The target is a polymerase nucleotidyl transferase domain-containing protein.

Target sequence: MSTVRVTYFDKEAVHRALQEYVHALVERHPELEEVVLFGSLVTGTPVPGSDVDLLLILRESDRPFLERIARFLPSRFPVDVDVFPYTRAEIERMTADRNWLVCSALRTGRTLFRRSA

Starting nanobody, numbered sequentially along the chain: QVQLVETGGGLVQPGGSLRLSCTASGFTFFDHGMNWVRQAPGKGLEWLSGIIKGSGETYYADSVKGRFTISRDNAKNTLYLQMNSLQPDDTAVYFCAKGGVGALLYGGRGLRFRYWGQGTQVTVSS

This is the structural model for those sequences.
């Protein structure tokens, strides 16, 4: 397993929970290659109701998108978490199609984990 | 303060249609996923449909795919559910919920939606 490097943004409790969560995801999911934090926690000022938005880049997956979401969501977290688990092939296709979510996440997001090359 | 208000429920005959609305306030609507869930009498919560943040892709539970259509109007902070071909087992209280798509899927889930409305009753009966 590669060394996990996590870059945090915002309040200490969310930062600690995010670090623990990303560490657990990396250990449980060998197909997980990158974790990208995006959305209001990176680009804006968090407000009540803000959530953690994570793009999860997978090498591959045989599971439907909604099933992947269920497998990656944490059991407990101090704020809502929204996860977007796409494969590299899906990311390539969505980028070529100029998908707003993926393009925005890749352009403005902050990488919390990248598996060693 | 996050507030979600559902409207548009009512009594309809089998095969009929209803359109539900959910007006949101207290958060930046565009920046969040939105969902519809329902609770039939004596049953647990059932996730029906979600739309991811922004101009967002839509997803549906198999039980409603092809019959229900989720949409959002970001300028009006309003989420919609168009329900067609309604049957008696669609009778339930319908809630809109702020949060990531799929948060309520697959039983033994860990996360629940933190913000949802009071619900609107839909009754399908001859």
């Amino acid at each position: 397993m590669s060394t996990v490097r996590v870059t945090y943004f915002d309040k200490e409790a969310v930062h600690r929970a995010l670090q623990e969560y990303v560490h657990a995801l990396v250990e449980r999911h060998p197909e997980l290659e990158e974790v990208v934090l995006f959305g209001s926690l990176v680009t804006g000022t968090p407000v009540p109701g803000s959530d953690v938005d994570l793009l999860l880049i997978l090498r591959e997956s045989d599971r439907p998108f909604l099933e992947r979401i269920a497998r990656f969501l944490p059991s407990r977290f101090p704020v809502d978490v929204d996860v977007f688990p796409y494969t590299r092939a899906e990311i390539e296709r969505m980028t070529a199609d100029r998908n707003w979510l993926v393009c925005s996440a890749l352009r403005t997001g902050r990488t919390l984990f990248r598996r060693s090359a | 303060q996050v507030q979600l208000v559902e409207t548009g429920g009512g009594l309809v005959q089998p095969g009929g249609s209803l359109r539900l609305s959910c007006t949101a306030s207290g958060f930046t609507f565009f920046d969040h996923g939105m969902n519809w869930v329902r609770q039939a009498p004596g049953k647990g919560l059932e996730w029906l449909s979600g739309i991811i943040k922004g101009s967002g892709e839509t997803y549906y539970a198999d039980s409603v795919k092809g019959r229900f259509t989720i949409s959002r109007d970001n300028a009006k902070n309003t989420l919609y559910l168009q329900m067609n071909s309604l049957q008696p087992d669609d009778t339930a209280v319908y809630f809109c919920a702020k949060g990531g798509v799929g948060a309520l899927l697959y039983g033994g889930r860990g996360l629940r939606f933190r913000y949802w409305g009071q619900g609107t009753q839909v009754t399908v009966s001859s």

All structures and effects described here are computed, and none is measured by experiment.

The first step makes the substitutions F30W/K98R/Y106T in the binder. F30 in CDR1 rests against target W100, while in CDR3 K98 hydrogen-bonds to the backbone of target G49 and Y106 lies against target E67 and A70. The variant ranks about level with the start, which remains the incumbent, the best design so far. R98 keeps the hydrogen bond and adds a salt bridge to target D80, and W30 still meets W100. However, T106 no longer reaches E67, and binder Y115 leaves G49, so gains and losses may cancel.

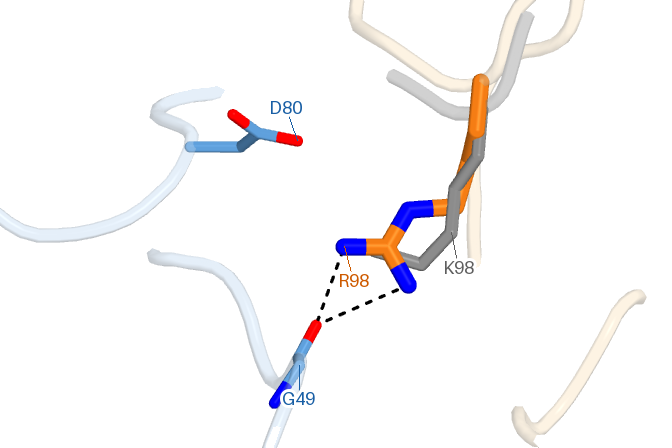
K98R beside target G49 and D80, with the old side chain gray, the new one orange and target residues blue. These views use one predicted model apiece and draw its polar contacts as dashes; the discussion ignores those that don't recur across predictions.

Next comes F30L/Y106E/R114E. Besides the two aromatic residues, this replaces R114 in CDR3, which forms a salt bridge with target D80 and a hydrogen bond to the backbone of target F77. Affinity is expected to fall sharply, and no reliable binding pose emerges. A glutamate facing D80 would be repelled, though the loss of two rings could also matter.

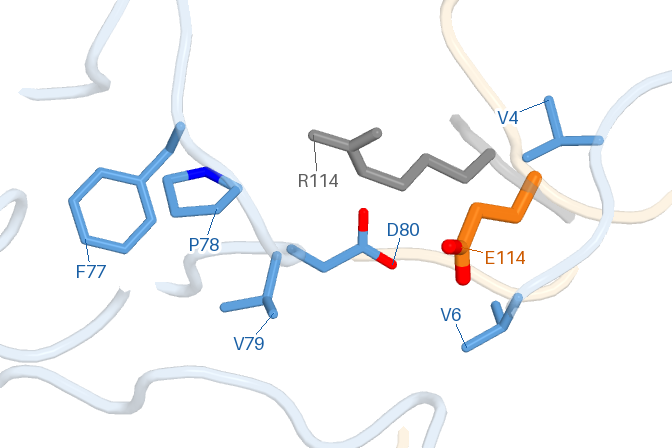
R114E with target F77, P78, V79 and D80.

G102I/L111F/R114N/Y115Q alters only CDR3. G102 grazes target I69 and L73, L111 sits against target P74, R76 and V81, R114 pairs with D80, and Y115 touches target G49. This design ranks far lower and cannot be placed with confidence. Asparagine cannot supply the salt bridge, and the larger residues at 102 and 111 may crowd the surface.

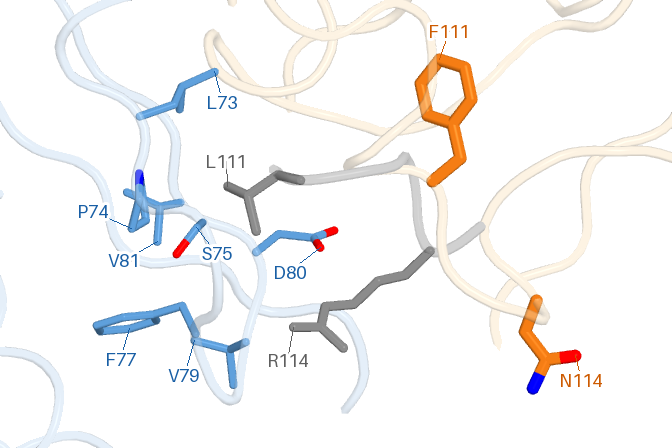
L111F and R114N laid onto the incumbent's pose, near target P74, F77, D80 and V81.

In G33I/G54L/L111I/R114Q, binder L111 and R114 change again, along with G33, which lightly touches target D82, and G54, which has no consistent partner. The combination is expected to reduce affinity greatly, and its pose is uncertain. Losing the positive charge at 114 is a plausible common cause with the previous two steps, but none isolates it.

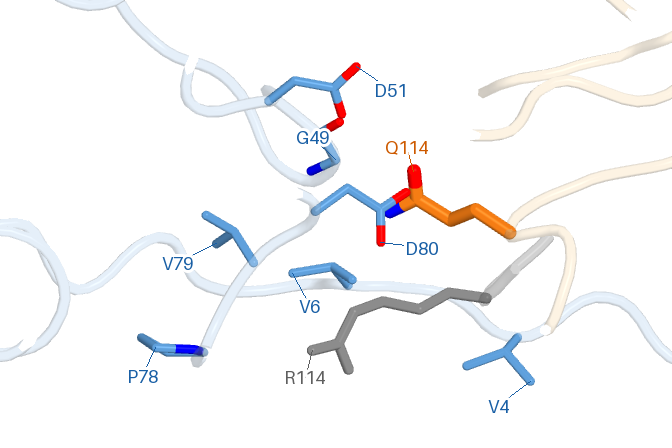
R114Q amid target G49, D51, V79 and D80.

The fifth step, G54L/L104R/R109Q, changes one CDR2 and two CDR3 residues, none in steady contact with the target. It ranks higher and becomes the incumbent. L54 now packs against target W100 and L101, while R104 and Q109 find no lasting partner. Elsewhere, binder R114 gains a hydrogen bond to the backbone of target P78, and binder K53 and Y106 lose their packing with target L101 and E67, respectively. Covering a hydrophobic patch with leucine is the most visible explanation, although the other substitutions may contribute.

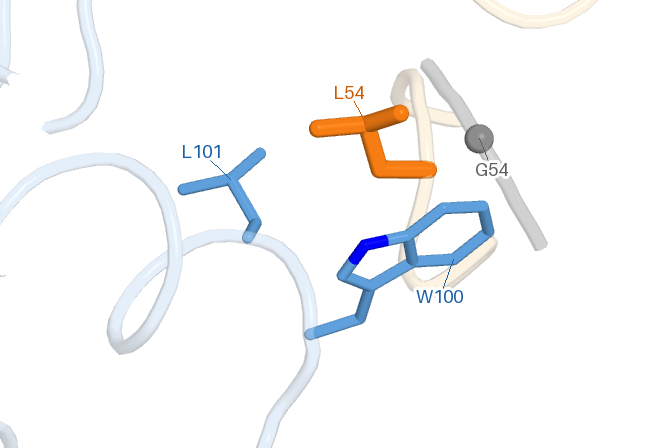
G54L next to target W100 and L101.

On this new background, E57Y/G100S/G110Y replaces E57, which hydrogen-bonds to target N99, G100, which skims target D82, and G110, which makes no regular contact. A large reduction in affinity is predicted, with no dependable pose. Glycine allows tight turns and close approaches, so adding side chains may distort CDR3. The bond to N99 may be missed as well.

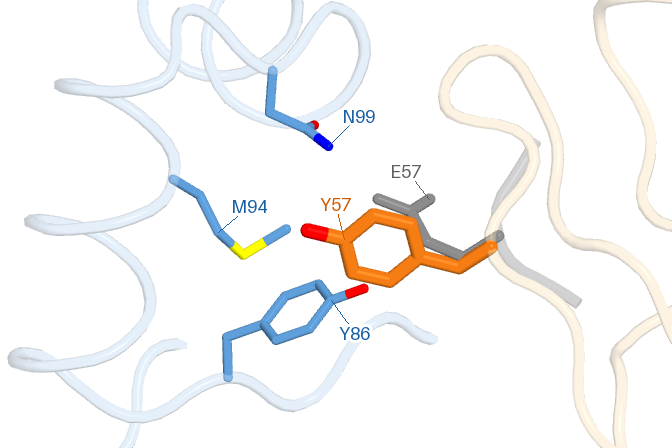
E57Y near target Y86, M94 and N99.

V101S/G102S/Y106D/G110L follows. V101 and G102 brush a patch that includes target L66, I69 and L73, Y106 now only just reaches target A70, and G110 has no partner. The result ranks far below the incumbent, and its placement is unresolved. Polar groups may suit this largely nonpolar patch poorly, and two glycines are again lost.

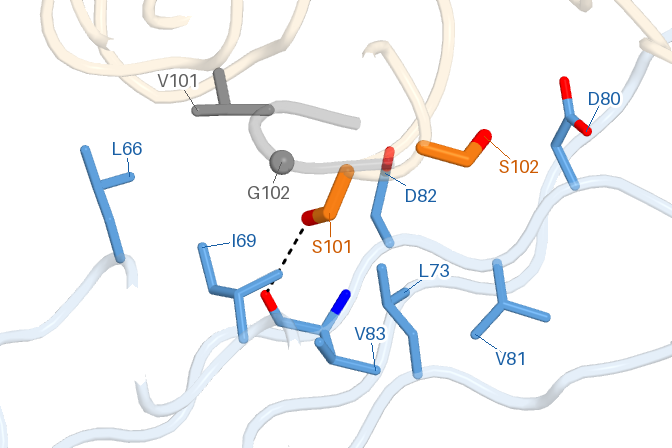
V101S and G102S with target L66, I69, L73 and D82.

The eighth step is F29V/G56D/Y106F/R112G. Apart from the faint touch of Y106 on target A70, none of these residues has a regular contact. The variant is expected to enhance affinity greatly and takes over as incumbent. The new residues make no steady contacts either, but the pose shifts. Binder L54 gains a backbone-to-backbone hydrogen bond with target L101, S55 bonds to target N99, and E57 packs against target Y86. Meanwhile binder K98 and R114 give up their hydrogen bonds to the target backbone. The benefit seems indirect, perhaps from altered loop shapes that seat CDR2 more closely, and no single substitution can take the credit.

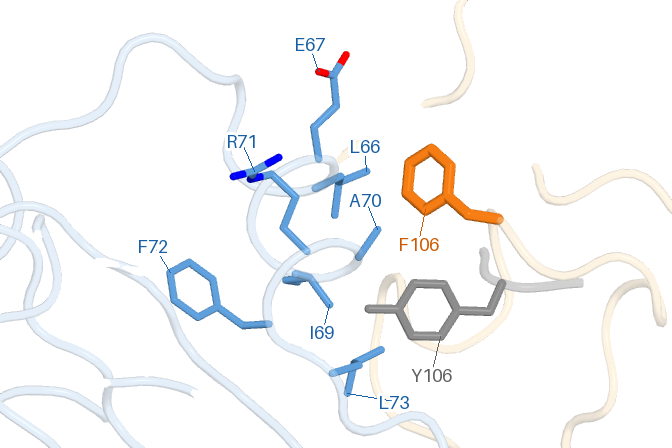
Y106F with target L66, E67, A70 and L73.

F30H/I52F/Y59R/R104K is made from that design. F30 lies against target W100, I52 against target F84, and Y59 against target F65 and L66, while R104 has no steady partner. The ranking drops steeply, and no trustworthy pose is found. Histidine and arginine bring polarity to hydrophobic contacts, and phenylalanine may be too bulky at 52. Any of these could be responsible.

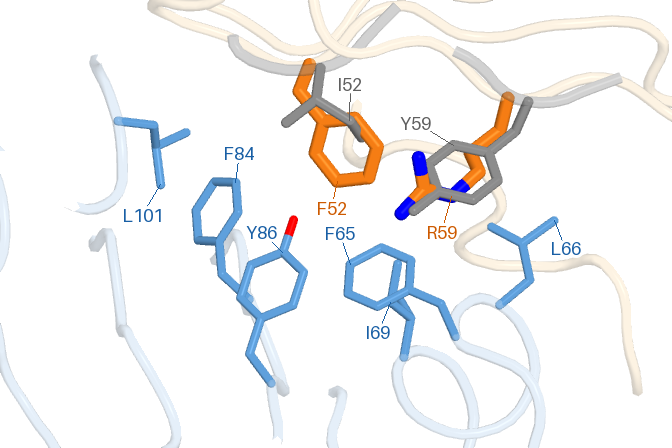
I52F and Y59R among target F65, L66, F84 and Y86.

With S55N/Y59F/R114K, the changes fall on the S55 hydrogen bond to target N99, the Y59 packing on target F65 and L66, and the R114 salt bridge to target D80. Predicted affinity is much reduced. Yet F59 keeps the packing, K114 keeps the salt bridge, and N55 bonds to both target Y86 and N99 while touching L101. Binder E57 does lose its packing on Y86, but the contacts hardly explain so large a drop.

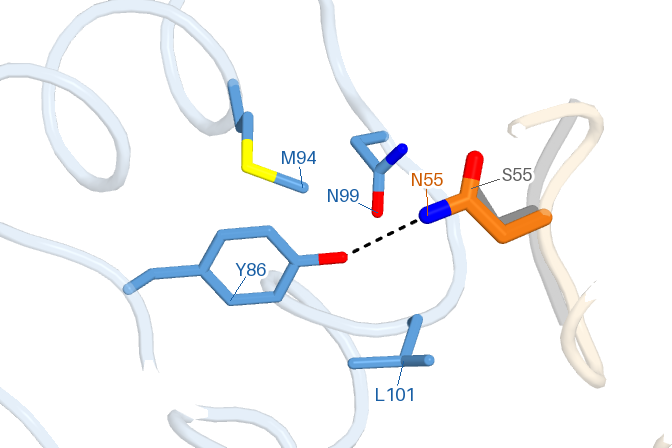
S55N beside target Y86, M94, N99 and L101.

Step eleven tries V29I/H32K/L54G/F106Y. Of these residues only L54 engages the target, through its packing on W100 and L101 and its backbone bond to L101. The ranking is essentially unchanged, so the incumbent stays. G54 makes backbone hydrogen bonds with both W100 and L101, and binder K53 now packs on L101. Y106 meets target L73 and bonds to the backbone of target P74. These contacts may compensate for the missing leucine side chain.

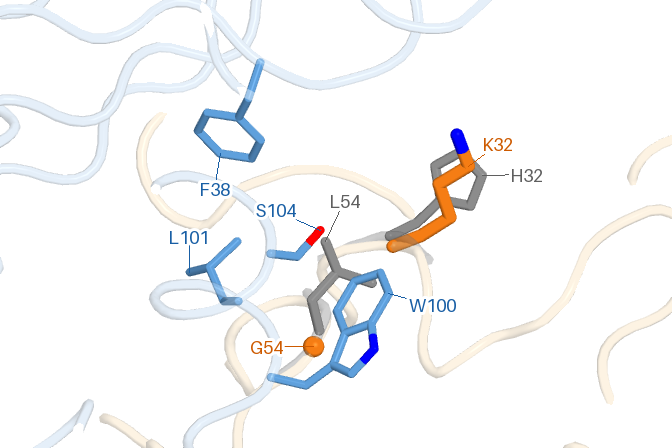
L54G and H32K with target F38, W100, L101 and S104.

K53E/V101T/G102V alters K53 in CDR2, which forms salt bridges with target D53 and D82 and leans on target F84. Binder V101 and G102 graze target L66 and I69. This variant ranks far lower and has no well-defined pose. Placing a carboxylate beside two aspartates is the likeliest cause, although the CDR3 changes cannot be excluded.

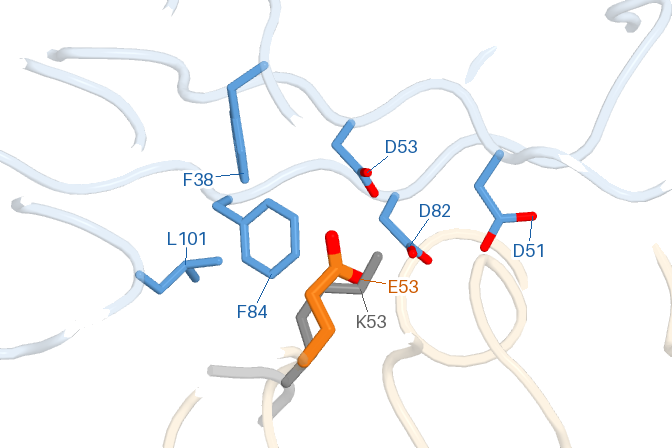
Binder K53E near target D51, D53, D82 and F84.

The next set is F30L/S55D/E57P/G100L. F30 contacts target W100, S55 bonds to target N99, E57 both bonds to and packs against target Y86, and G100 lies just within reach of target D82. It is expected to reduce affinity severely, and the complex cannot be modelled with confidence. Proline may bend CDR2 away from Y86, and leucine at 100 may lack room.

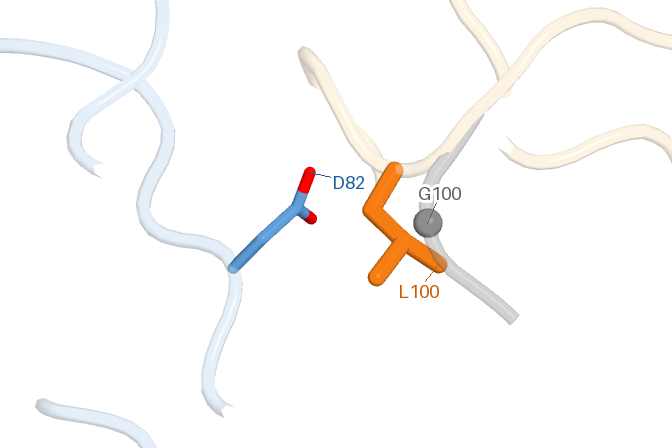
G100L laid onto the incumbent's pose, beside target D82.

E57F/L105G/F106N also replaces E57, the partner of target Y86, together with two CDR3 residues that lack steady contacts. The design falls far down the ranking. F57 packs against target Y86 and M94 but cannot keep the hydrogen bond, and binder S55 loses its bond to target N99. N106 only brushes target L73 and P74, while binder I52 and K53 gain packing on target F65 and L101, respectively. The extra nonpolar contact may not repay the lost hydrogen bonds, or CDR3 may need its hydrophobic residues to hold its shape.

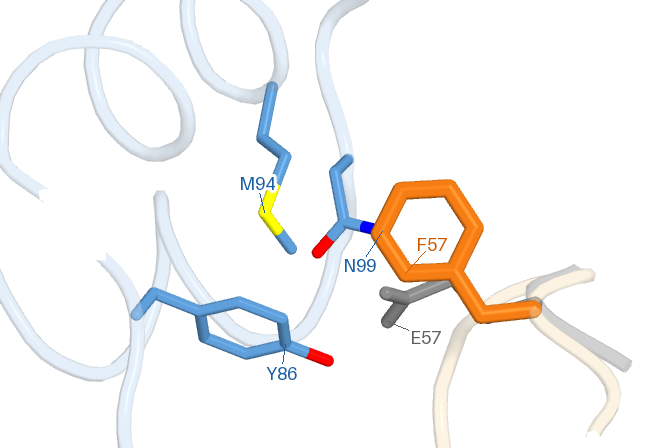
E57F alongside target Y86, M94 and N99.

In H32K/K53R/L54G/V101P, K53 starts out paired with target D53 and D82, L54 covers target W100 and L101, V101 skims target L66 and I69, and H32 has no stable contact. Affinity is expected to be far weaker. The pose moves, and R53 retains the bridge to D53 but not to D82, while packing on target F84 and L101. G54 keeps the backbone bond to L101, and P101 rests on I69. Since H32K and L54G are tolerated in step eleven, suspicion falls on K53R and V101P, though that earlier tolerance may depend on the accompanying substitutions.

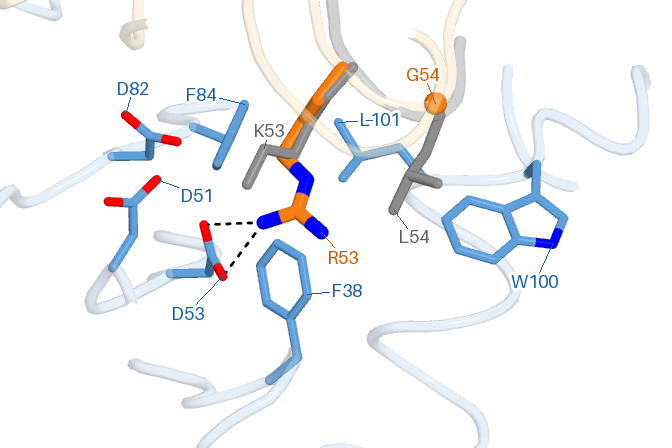
K53R and L54G with target D53, D82, F84, W100 and L101.

L54G/V101I/L105P again changes the leucine on target W100 and L101 and the valine near target L66 and I69, plus L105, which has no regular partner. It ranks much lower than the incumbent. In a shifted pose, I101 packs on L66 and I69, and binder K53 and R114 add packing on target D53 and V79, respectively. However, G54 merely grazes W100 with no backbone bond, and binder S55 loses target N99. Glycine at 54 thus appears sensitive to context, and the CDR3 changes may pull CDR2 out of position.

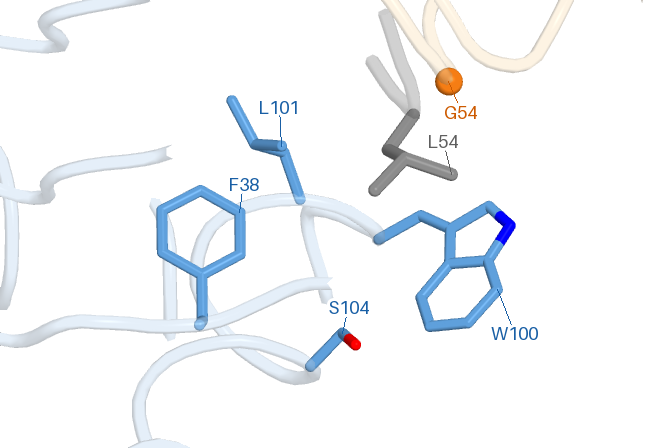
L54G near target F38, W100, L101 and S104.

K53G/Y59D/R114Y replaces the lysine paired with target D53 and D82, the tyrosine on target F65 and L66, and the arginine paired with target D80. A major loss of affinity is predicted, and no convincing pose remains. The probable reason is that both positive partners for these aspartates disappear while a negative charge arrives at a hydrophobic patch.

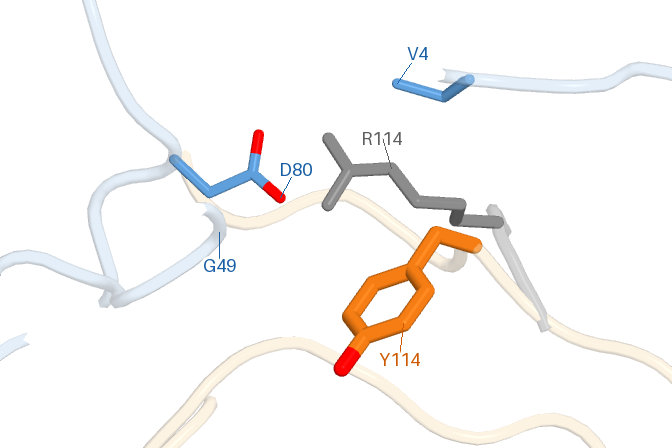
R114Y laid onto the incumbent's pose, with target V4, G49 and D80.

The best design overall is the one from step eight. It carries F29V/G54L/G56D/L104R/Y106F/R109Q/R112G, ranks far higher than the start and has a confidently predicted interface.

Final sequence: QVQLVETGGGLVQPGGSLRLSCTASGFTVFDHGMNWVRQAPGKGLEWLSGIIKLSDETYYADSVKGRFTISRDNAKNTLYLQMNSLQPDDTAVYFCAKGGVGARLFGGQGLGFRYWGQGTQVTVSS

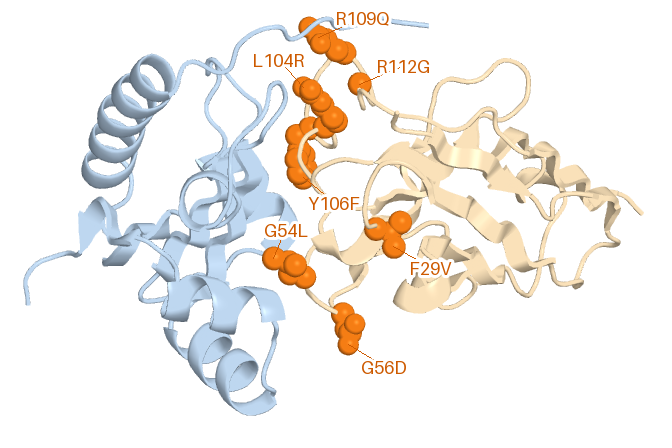
The final complex, with the target pale blue, the binder pale orange and side chains that differ from the start as orange spheres.

The predictions favor a binder that meets the target's aspartates with positive charges: lysine at 53 for target D53 and D82, and arginine at 114 for target D80. Every variant that changes either ranks far lower, even with the charge preserved, although other substitutions are always present. Around these charges, the favored side chains are aromatic or aliphatic: binder F30 on target W100, framework W47 on target L66, I52 on target F84, and Y59 on target F65 and L66.

CDR2 carries much of the modelled interface, and its hydrogen bonds appear to matter alongside its packing. The predictions favor a small polar residue at 55 for target N99, glutamate at 57 for target Y86, and a backbone at 54 that can bond to target L101. Leucine at 54 also covers target W100 and L101, while glycine holds level there in only one combination. Changes away from the contact surface can accompany large predicted gains, apparently by adjusting the pose. The combinations to avoid are those that set acidic residues against the aspartates, put charges on the hydrophobic patches, trade CDR2 hydrogen bonds for bulk, or alter the binder's G100, V101 and G102.